# Side-chain changes in a nanobody against a FeoA-like domain

The nanobody (VHH) covered a mixed surface of helix, strand and loop on its target, a ferrous iron transporter FeoA-like domain-containing protein from Sphingomonadales. This surface combined hydrophobic side chains, accessible strand backbone and charged residues of both signs. All structures and binding effects described here were computed, and none was measured.

Target sequence: MTLDLLPIDQRARIVAVDWNALVPEEARRLRALGLEEGATVSVSHRGVAGGRDPIAIAIGRMTIAVRRAHAIAMEVSPL

Starting nanobody: DVQLVESGGGLVQPGGSLRLSCAASGFAHLLQTMGWFRQAPGKEREFIGAIRVRSGKTYYAVSEKGRFTISRDNSKNTLYLQMNSLRPEDTAVYYCAAARVILIEFEPNWFSYWGQGTLVTVSS

Here is the predicted structure of the unmutated complex.
């Protein structure tokens, strides 16, 4: 399943990232923050101002806001 | 809550320098991203640059690279914008903005907290 479909507070492991579907600079920033294959993540909340963007991703001690398109590029396996 | 107050704006000659400050108060320790925007008359709000609070990593709009420097004093919860080699085109209201999450895209709508703005006028 893709990360955008992961239920809130469900832990999952990133098993693949479609880096070619992402803007190169944004891909580099996500990777530098550890959002890559092997990472354990969860979704802490979704939406600002009534939208489904951004998606707030918890990884380690960080919370990172991403677009839905970023989350779609990340395949996850629930833990 | 978090409050942001900018200061240091004013009139400066072309080629001059100015340092803007943004004092963060209230629950400022919860901030993860801070940044600077500007808005010239009749234009959309423009991203200047941002800093990740914990790491100190900075990010700049491509157009502003080399002239502007962002820094932060963690002990005072104060964000700075050092502007050098100022031009009339830099005339704008400058805004401090902040978020409680790490941002990788610096869209105005993703910042939860905004200052009132400080006017910078670059003119002879």

Numbering is sequential along each chain and follows no antibody scheme; residues belong to the binder unless assigned to the target. In the starting model, CDR3 ran along the target strand spanning Met62 to Val66 and reached the neighbouring helices, while Tyr59 of CDR2 lay against target Arg29. Each variant was made from and compared with the baseline, the best design up to that point.

## 1. E107M and W110Q

In CDR3, Glu107 formed a salt bridge with target Arg67, and Trp110 rested on target Pro54, Ala65, Val66 and Arg67. Replacing both was predicted to be strongly deleterious. No reliable binding pose emerged, plausibly because a charge pair and a broad aromatic contact were removed together.

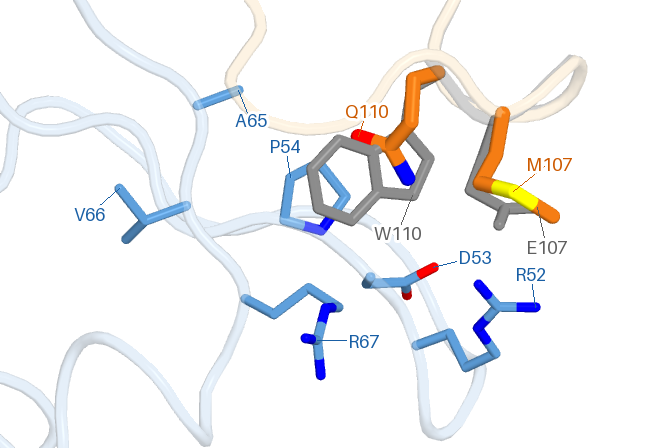
W110Q and E107M, with old side chains in gray, new ones in orange and target residues, including Pro54, Ala65, Val66 and Arg67, in blue. These views use one predicted model apiece and draw its polar contacts as dashes; the description keeps to bonds found in a majority of the models.

## 2. R54G and F106I

Arg54 of CDR2 sat near the like charge of target Arg61, while Phe106 of CDR3 grazed target Arg29. The pair was predicted to be deleterious, and the nanobody's placement became uncertain. The sparse original contacts did not explain this result.

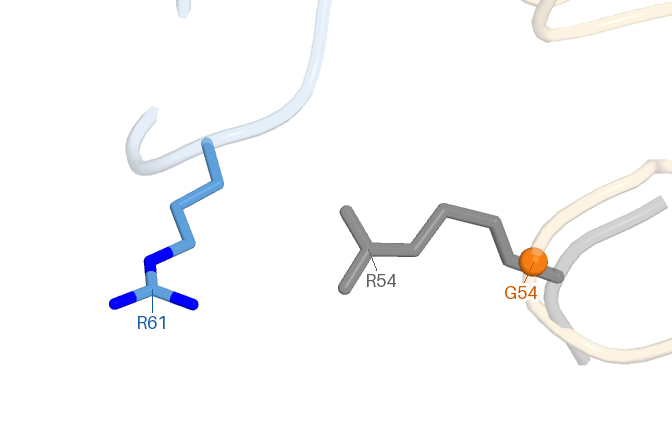
R54G beside target Arg61.

## 3. L103V

Leu103 of CDR3 made only marginal contact with target Ala65. Valine was predicted to be strongly deleterious, leaving no dependable pose. So little contact could not account for the effect, although a β-branched residue may have altered the shape of the loop.

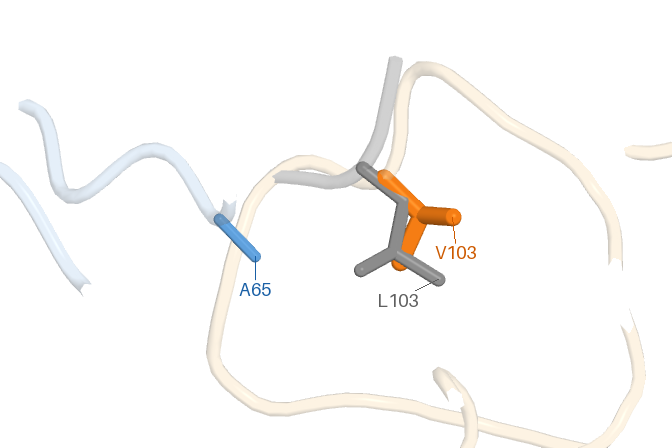
L103V beside target Ala65.

## 4. V101K

Val101 of CDR3 lay against target Thr63. Lysine here was predicted to be highly deleterious, and the complex could not be modelled with confidence. A long, charged side chain was probably hard to accommodate so close to the target strand.

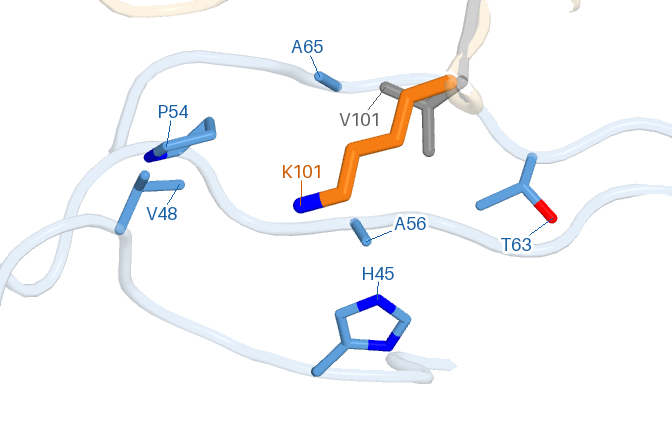
V101K laid onto the baseline pose, with target His45, Val48, Thr63 and Ala65.

## 5. V101A and E105T

Val101 contacted target Thr63. Glu105, also in CDR3, lay against target Glu26, Arg67 and His70, forming a salt bridge with the arginine while close to the glutamate's negative charge. The combination was predicted to be beneficial and became the baseline.

Ala101 kept the contact with target Thr63, and Thr105 hydrogen-bonded to target Glu26 and Arg67. A neutral hydroxyl may have suited this mixed-charge site by replacing repulsion with a hydrogen bond, though this variant alone did not separate the changes.

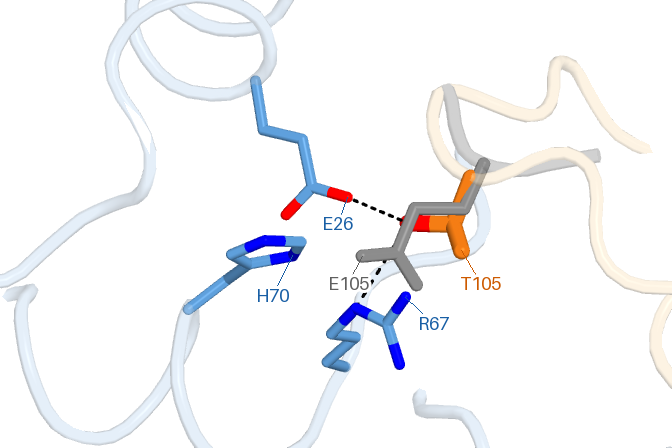
E105T among target Glu26, Arg67 and His70.

## 6. R52V and I104N

The binder's Arg52, in CDR2, brushed target Leu33. Ile104 of CDR3 nestled against target Arg29, Leu30 and His70, with a hydrogen bond from its backbone to that arginine. These changes were predicted to be strongly deleterious, and no trustworthy pose was found. Placing a polar amide at a hydrophobic contact was a likely cost, but R52V may also have contributed.

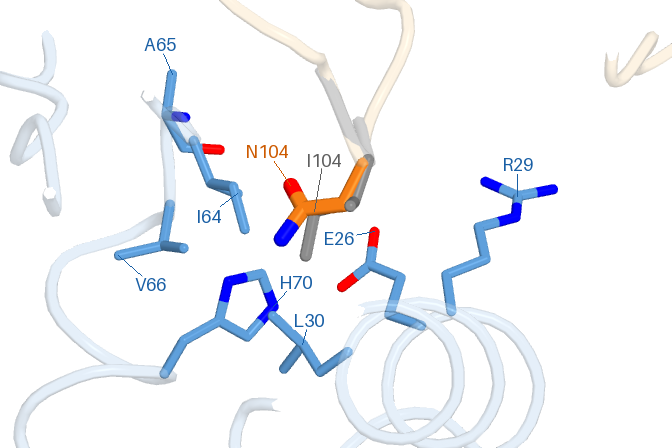
I104N superimposed on the baseline pose, with target Glu26, Arg29, Leu30 and His70.

## 7. A101S and I104N

Ala101 touched target Thr63, and Ile104 lay on the target's helical residues Arg29, Leu30 and His70. The predicted effect was strongly deleterious, again without a settled pose. I104N was common to this variant and the previous one, which suggested a need for a nonpolar side chain there, although it was never tested alone.

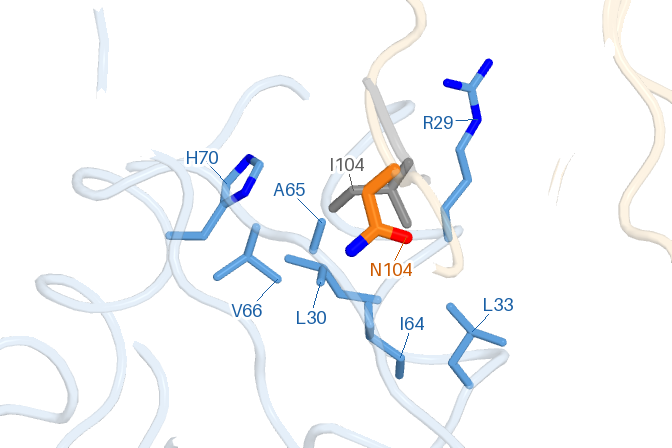
I104N laid onto the baseline pose, with target Arg29, Leu30, Leu33 and His70.

## 8. T105H

Thr105 hydrogen-bonded to target Glu26 and Arg67. Histidine in its place was predicted to be deleterious. It kept the packing and hydrogen bond with target Arg67 but lost the bond to target Glu26, suggesting that the bulkier ring could not reproduce the hydroxyl's geometry.

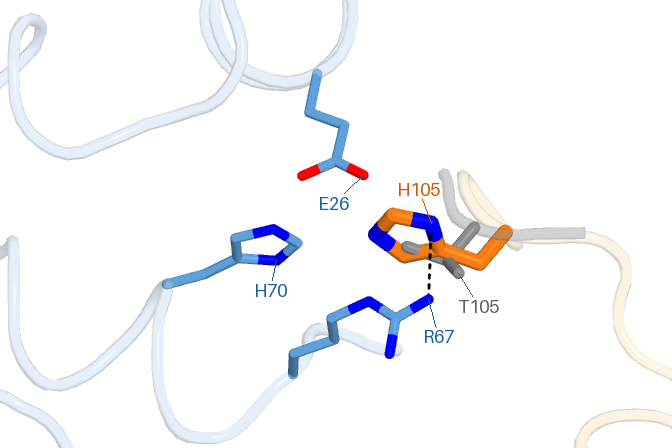
T105H with target Glu26, Arg67 and His70.

## 9. W110F

Trp110 covered target Pro54, Ala65, Val66 and Arg67. Phenylalanine was predicted to be strongly beneficial and was carried forward. It contacted the same residues, and neighbouring Asn109 gained a hydrogen bond to the backbone of target Arg52. The smaller ring may have fitted this largely nonpolar patch better and let CDR3 settle against the target loop.

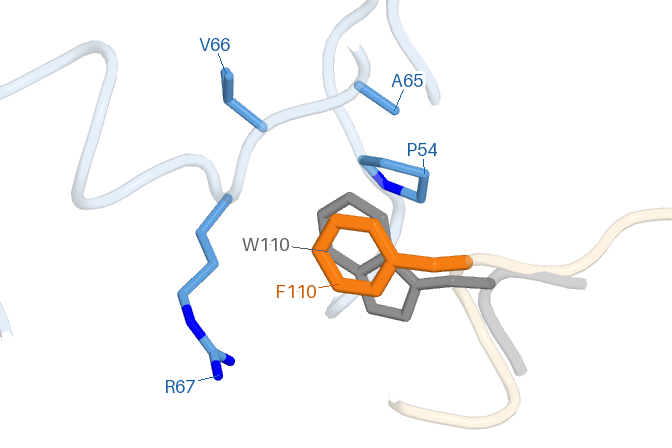
W110F against target Pro54, Ala65, Val66 and Arg67.

## 10. R100K and N109H

Within CDR3, Arg100 had no persistent target contact, whereas Asn109 hydrogen-bonded to the backbone of target Arg52. Together the changes were predicted to be beneficial, and both entered the baseline. Lys100 likewise lacked a stable contact, while His109 hydrogen-bonded to target Asp53. Pairing with this acidic residue was a plausible source of the gain, but an indirect effect of R100K could not be excluded.

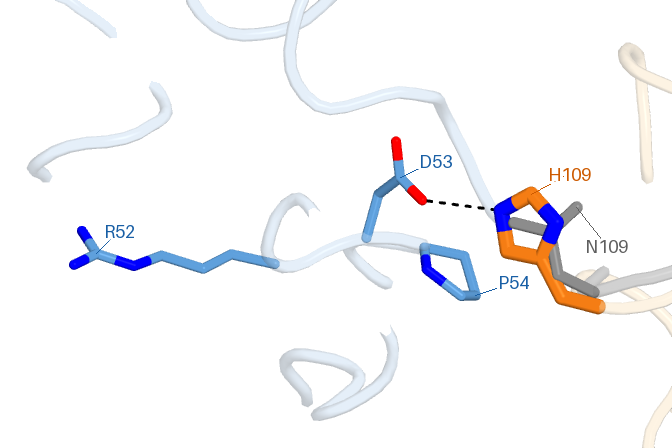
N109H beside target Arg52, Asp53 and Pro54.

## 11. I102H

Ile102 of CDR3 packed against target Leu33, Met62 and Ile64, and its backbone paired with that of target Thr63 and Ala65. The change was predicted to be deleterious. Histidine retained these contacts and added a hydrogen bond to the backbone of target Thr63. That bond apparently did not repay the cost of putting a polar ring among hydrophobic side chains.

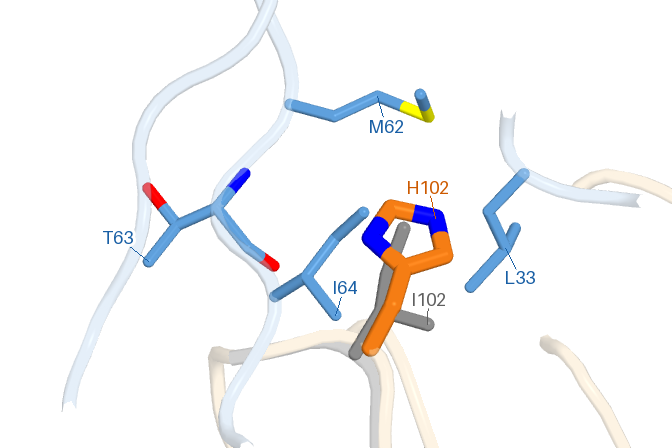
I102H with target Leu33, Met62, Thr63 and Ile64.

## 12. T105E

In this baseline, Thr105 hydrogen-bonded to target Glu26 and leaned on target Arg67. Restoring glutamate was predicted to be strongly deleterious. Glu105 regained its salt bridge with target Arg67 but again faced target Glu26. Meanwhile, Glu107 lost its own salt bridge and Ile104 its contact with target Glu26, although His109 gained a bond to the backbone of target Arg52. Repulsion and competition for the arginine were likely causes, supporting a role for E105T in variant 5.

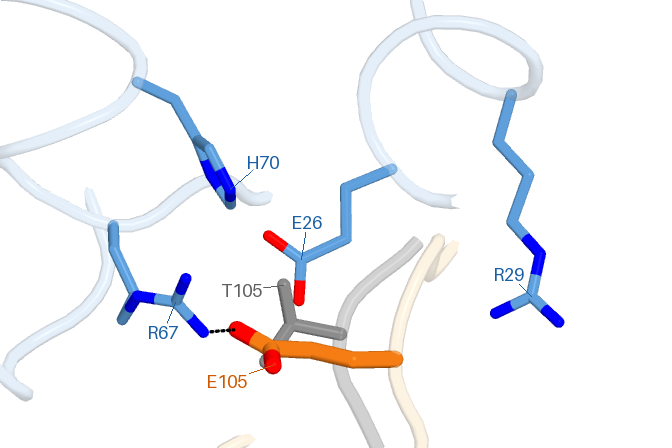
T105E among target Glu26, Arg29, Arg67 and His70.

## 13. I104L

Ile104 contacted target Glu26, Arg29, Leu30 and His70. Its isomer leucine was predicted to be highly deleterious. It kept the interactions with target Arg29 and Leu30 but exchanged target Glu26 and His70 for Ile64. Thr105 lost its hydrogen bond to target Glu26, while Phe110 gained contact with target Asp53. The site therefore appeared to select for shape as well as hydrophobicity.

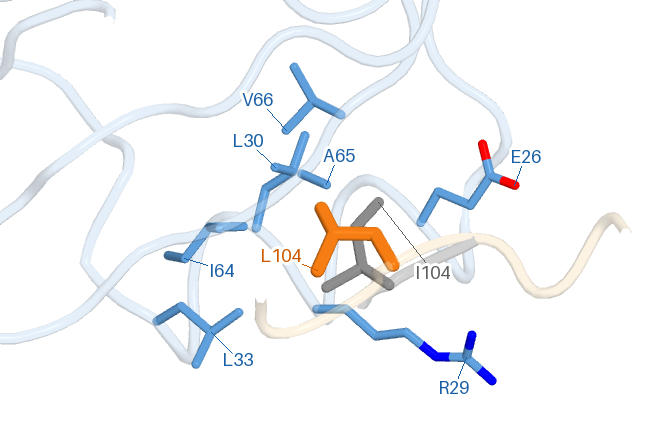
I104L with target Glu26, Arg29, Leu30 and Ile64.

## 14. Y59T and F106M

Both Tyr59 and Phe106 now rested on target Arg29. Their joint replacement was predicted to be deleterious. Thr59 only skimmed the arginine and Met106 held no lasting contact, although Ile104, Thr105 and Phe110 gained interactions. Aromatic rings pack well against arginine, and losing that cover probably outweighed the gains.

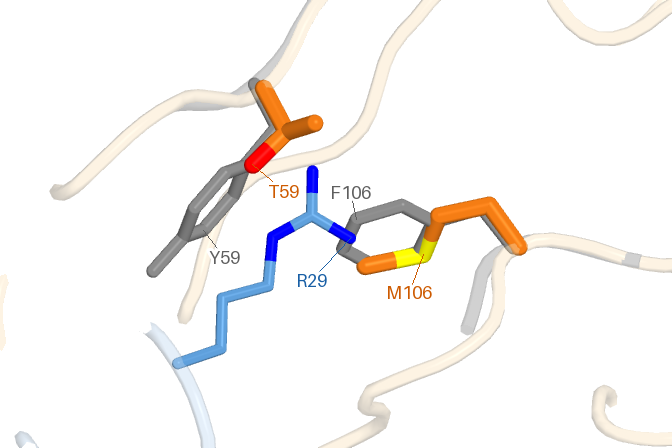
Y59T and F106M around target Arg29.

## 15. F106M and F110V

Phe106 lay on target Arg29, and Phe110 on target Pro54, Ala65, Val66 and Arg67. A strongly deleterious effect was predicted. Met106 scarcely reached the arginine and Val110 made no consistent contact, despite new interactions at Ile104 and His109. Valine was probably too short to stand in for the ring, consistent with the milder loss in variant 14, which shared F106M.

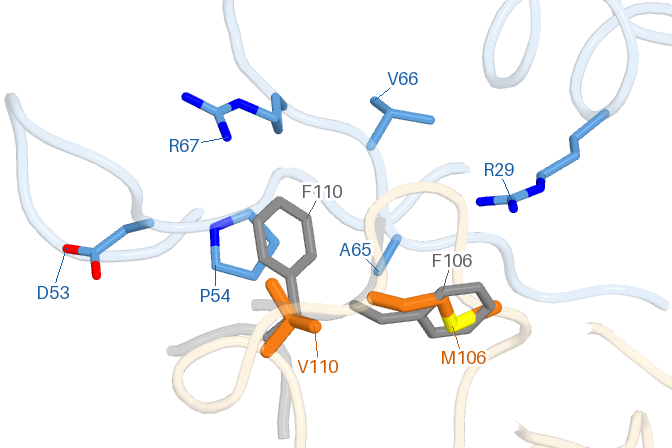
F110V and F106M with target Arg29, Pro54, Ala65, Val66 and Arg67.

## 16. T105K and F110E

Thr105 engaged target Glu26 and Arg67, while Phe110 occupied the patch around target Pro54. This variant was predicted to be strongly deleterious and yielded no reliable pose. Glutamate was probably ill suited to the nonpolar patch, and lysine may have been repelled by target Arg67, but their effects could not be separated.

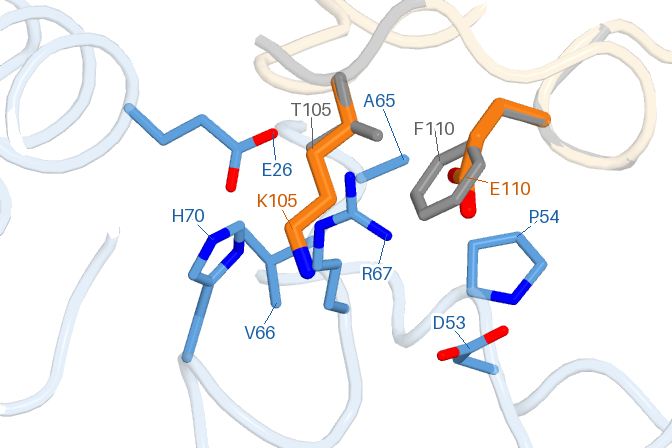
F110E and T105K overlaid on the baseline pose, with target Glu26, Asp53, Pro54 and Arg67.

## 17. I102V and T105I

Ile102 contacted target Leu33, Met62 and Ile64, and Thr105 hydrogen-bonded to target Glu26. The combined effect was predicted to be deleterious. Val102 preserved the backbone pairing but no longer reached target Ile64. Ile105 lay against target Arg67 and His70, with no hydroxyl to offer target Glu26. Either loss could have been responsible.

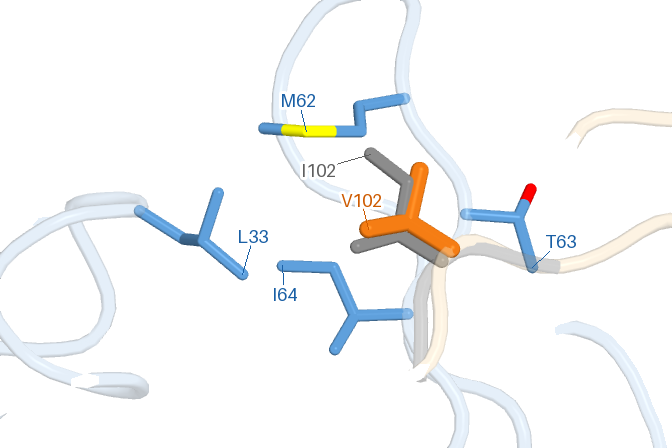
I102V with target Leu33, Met62, Thr63 and Ile64.

## 18. F106L and E107M

Phe106 packed against target Arg29, and Glu107 formed a salt bridge with target Arg67. Changing both was predicted to be strongly deleterious. Leu106 made only glancing contact, the salt bridge disappeared, and Phe110 lost target Ala65 and Val66. Ile104 gained interactions with target Ile64 and Ala65, suggesting that the loop shifted once its hold on the arginines loosened.

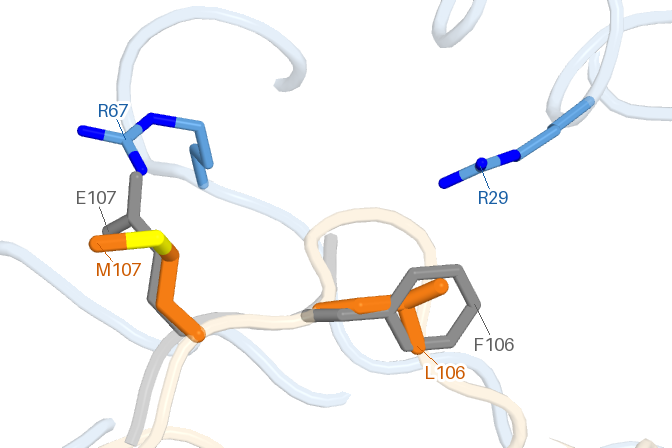
F106L and E107M with target Arg29 and Arg67.

## The final design

Variant 10 was the best overall, carrying R100K, V101A, E105T, N109H and W110F. Relative to the start, this set was predicted to be strongly beneficial, and its interface was modelled with confidence.

Final nanobody: DVQLVESGGGLVQPGGSLRLSCAASGFAHLLQTMGWFRQAPGKEREFIGAIRVRSGKTYYAVSEKGRFTISRDNSKNTLYLQMNSLRPEDTAVYYCAAAKAILITFEPHFFSYWGQGTLVTVSS

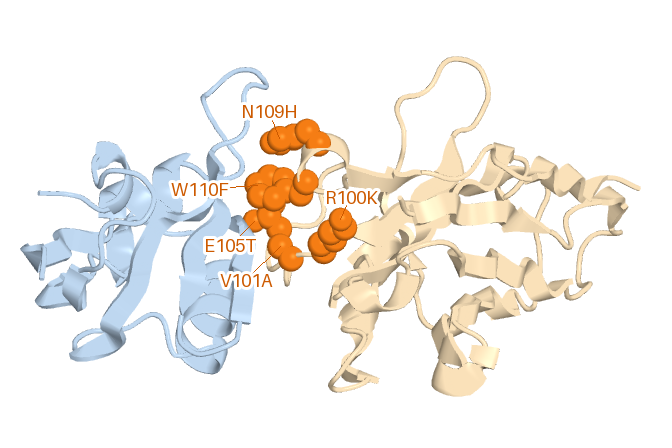
The whole final complex, with the target in pale blue, the binder in pale orange and side chains that differ from the start as orange spheres.

## What the predictions favored

The predictions favored a CDR3 that paired its backbone with the target strand and was anchored by closely fitting hydrophobic side chains. Isoleucine suited position 102, against target Leu33, Met62 and Ile64, and position 104, against the target helices. At 110, phenylalanine suited the patch around target Pro54 much better than tryptophan.

Around this core, the preferred design placed a small, neutral hydroxyl at 105 between target Glu26 and Arg67. It also had a small nonpolar residue at 101, an acid at 107 for target Arg67, histidine at 109 for target Asp53, and aromatic rings at 59 and 106 for target Arg29. The evidence for these latter preferences came mostly from paired changes.

The predictions disfavored lysine at 101, glutamate at 105 and polar or shortened side chains at the hydrophobic anchors. Even the conservative changes L103V and I104L carried large predicted costs, so similar chemistry did not ensure a similar fit on this surface.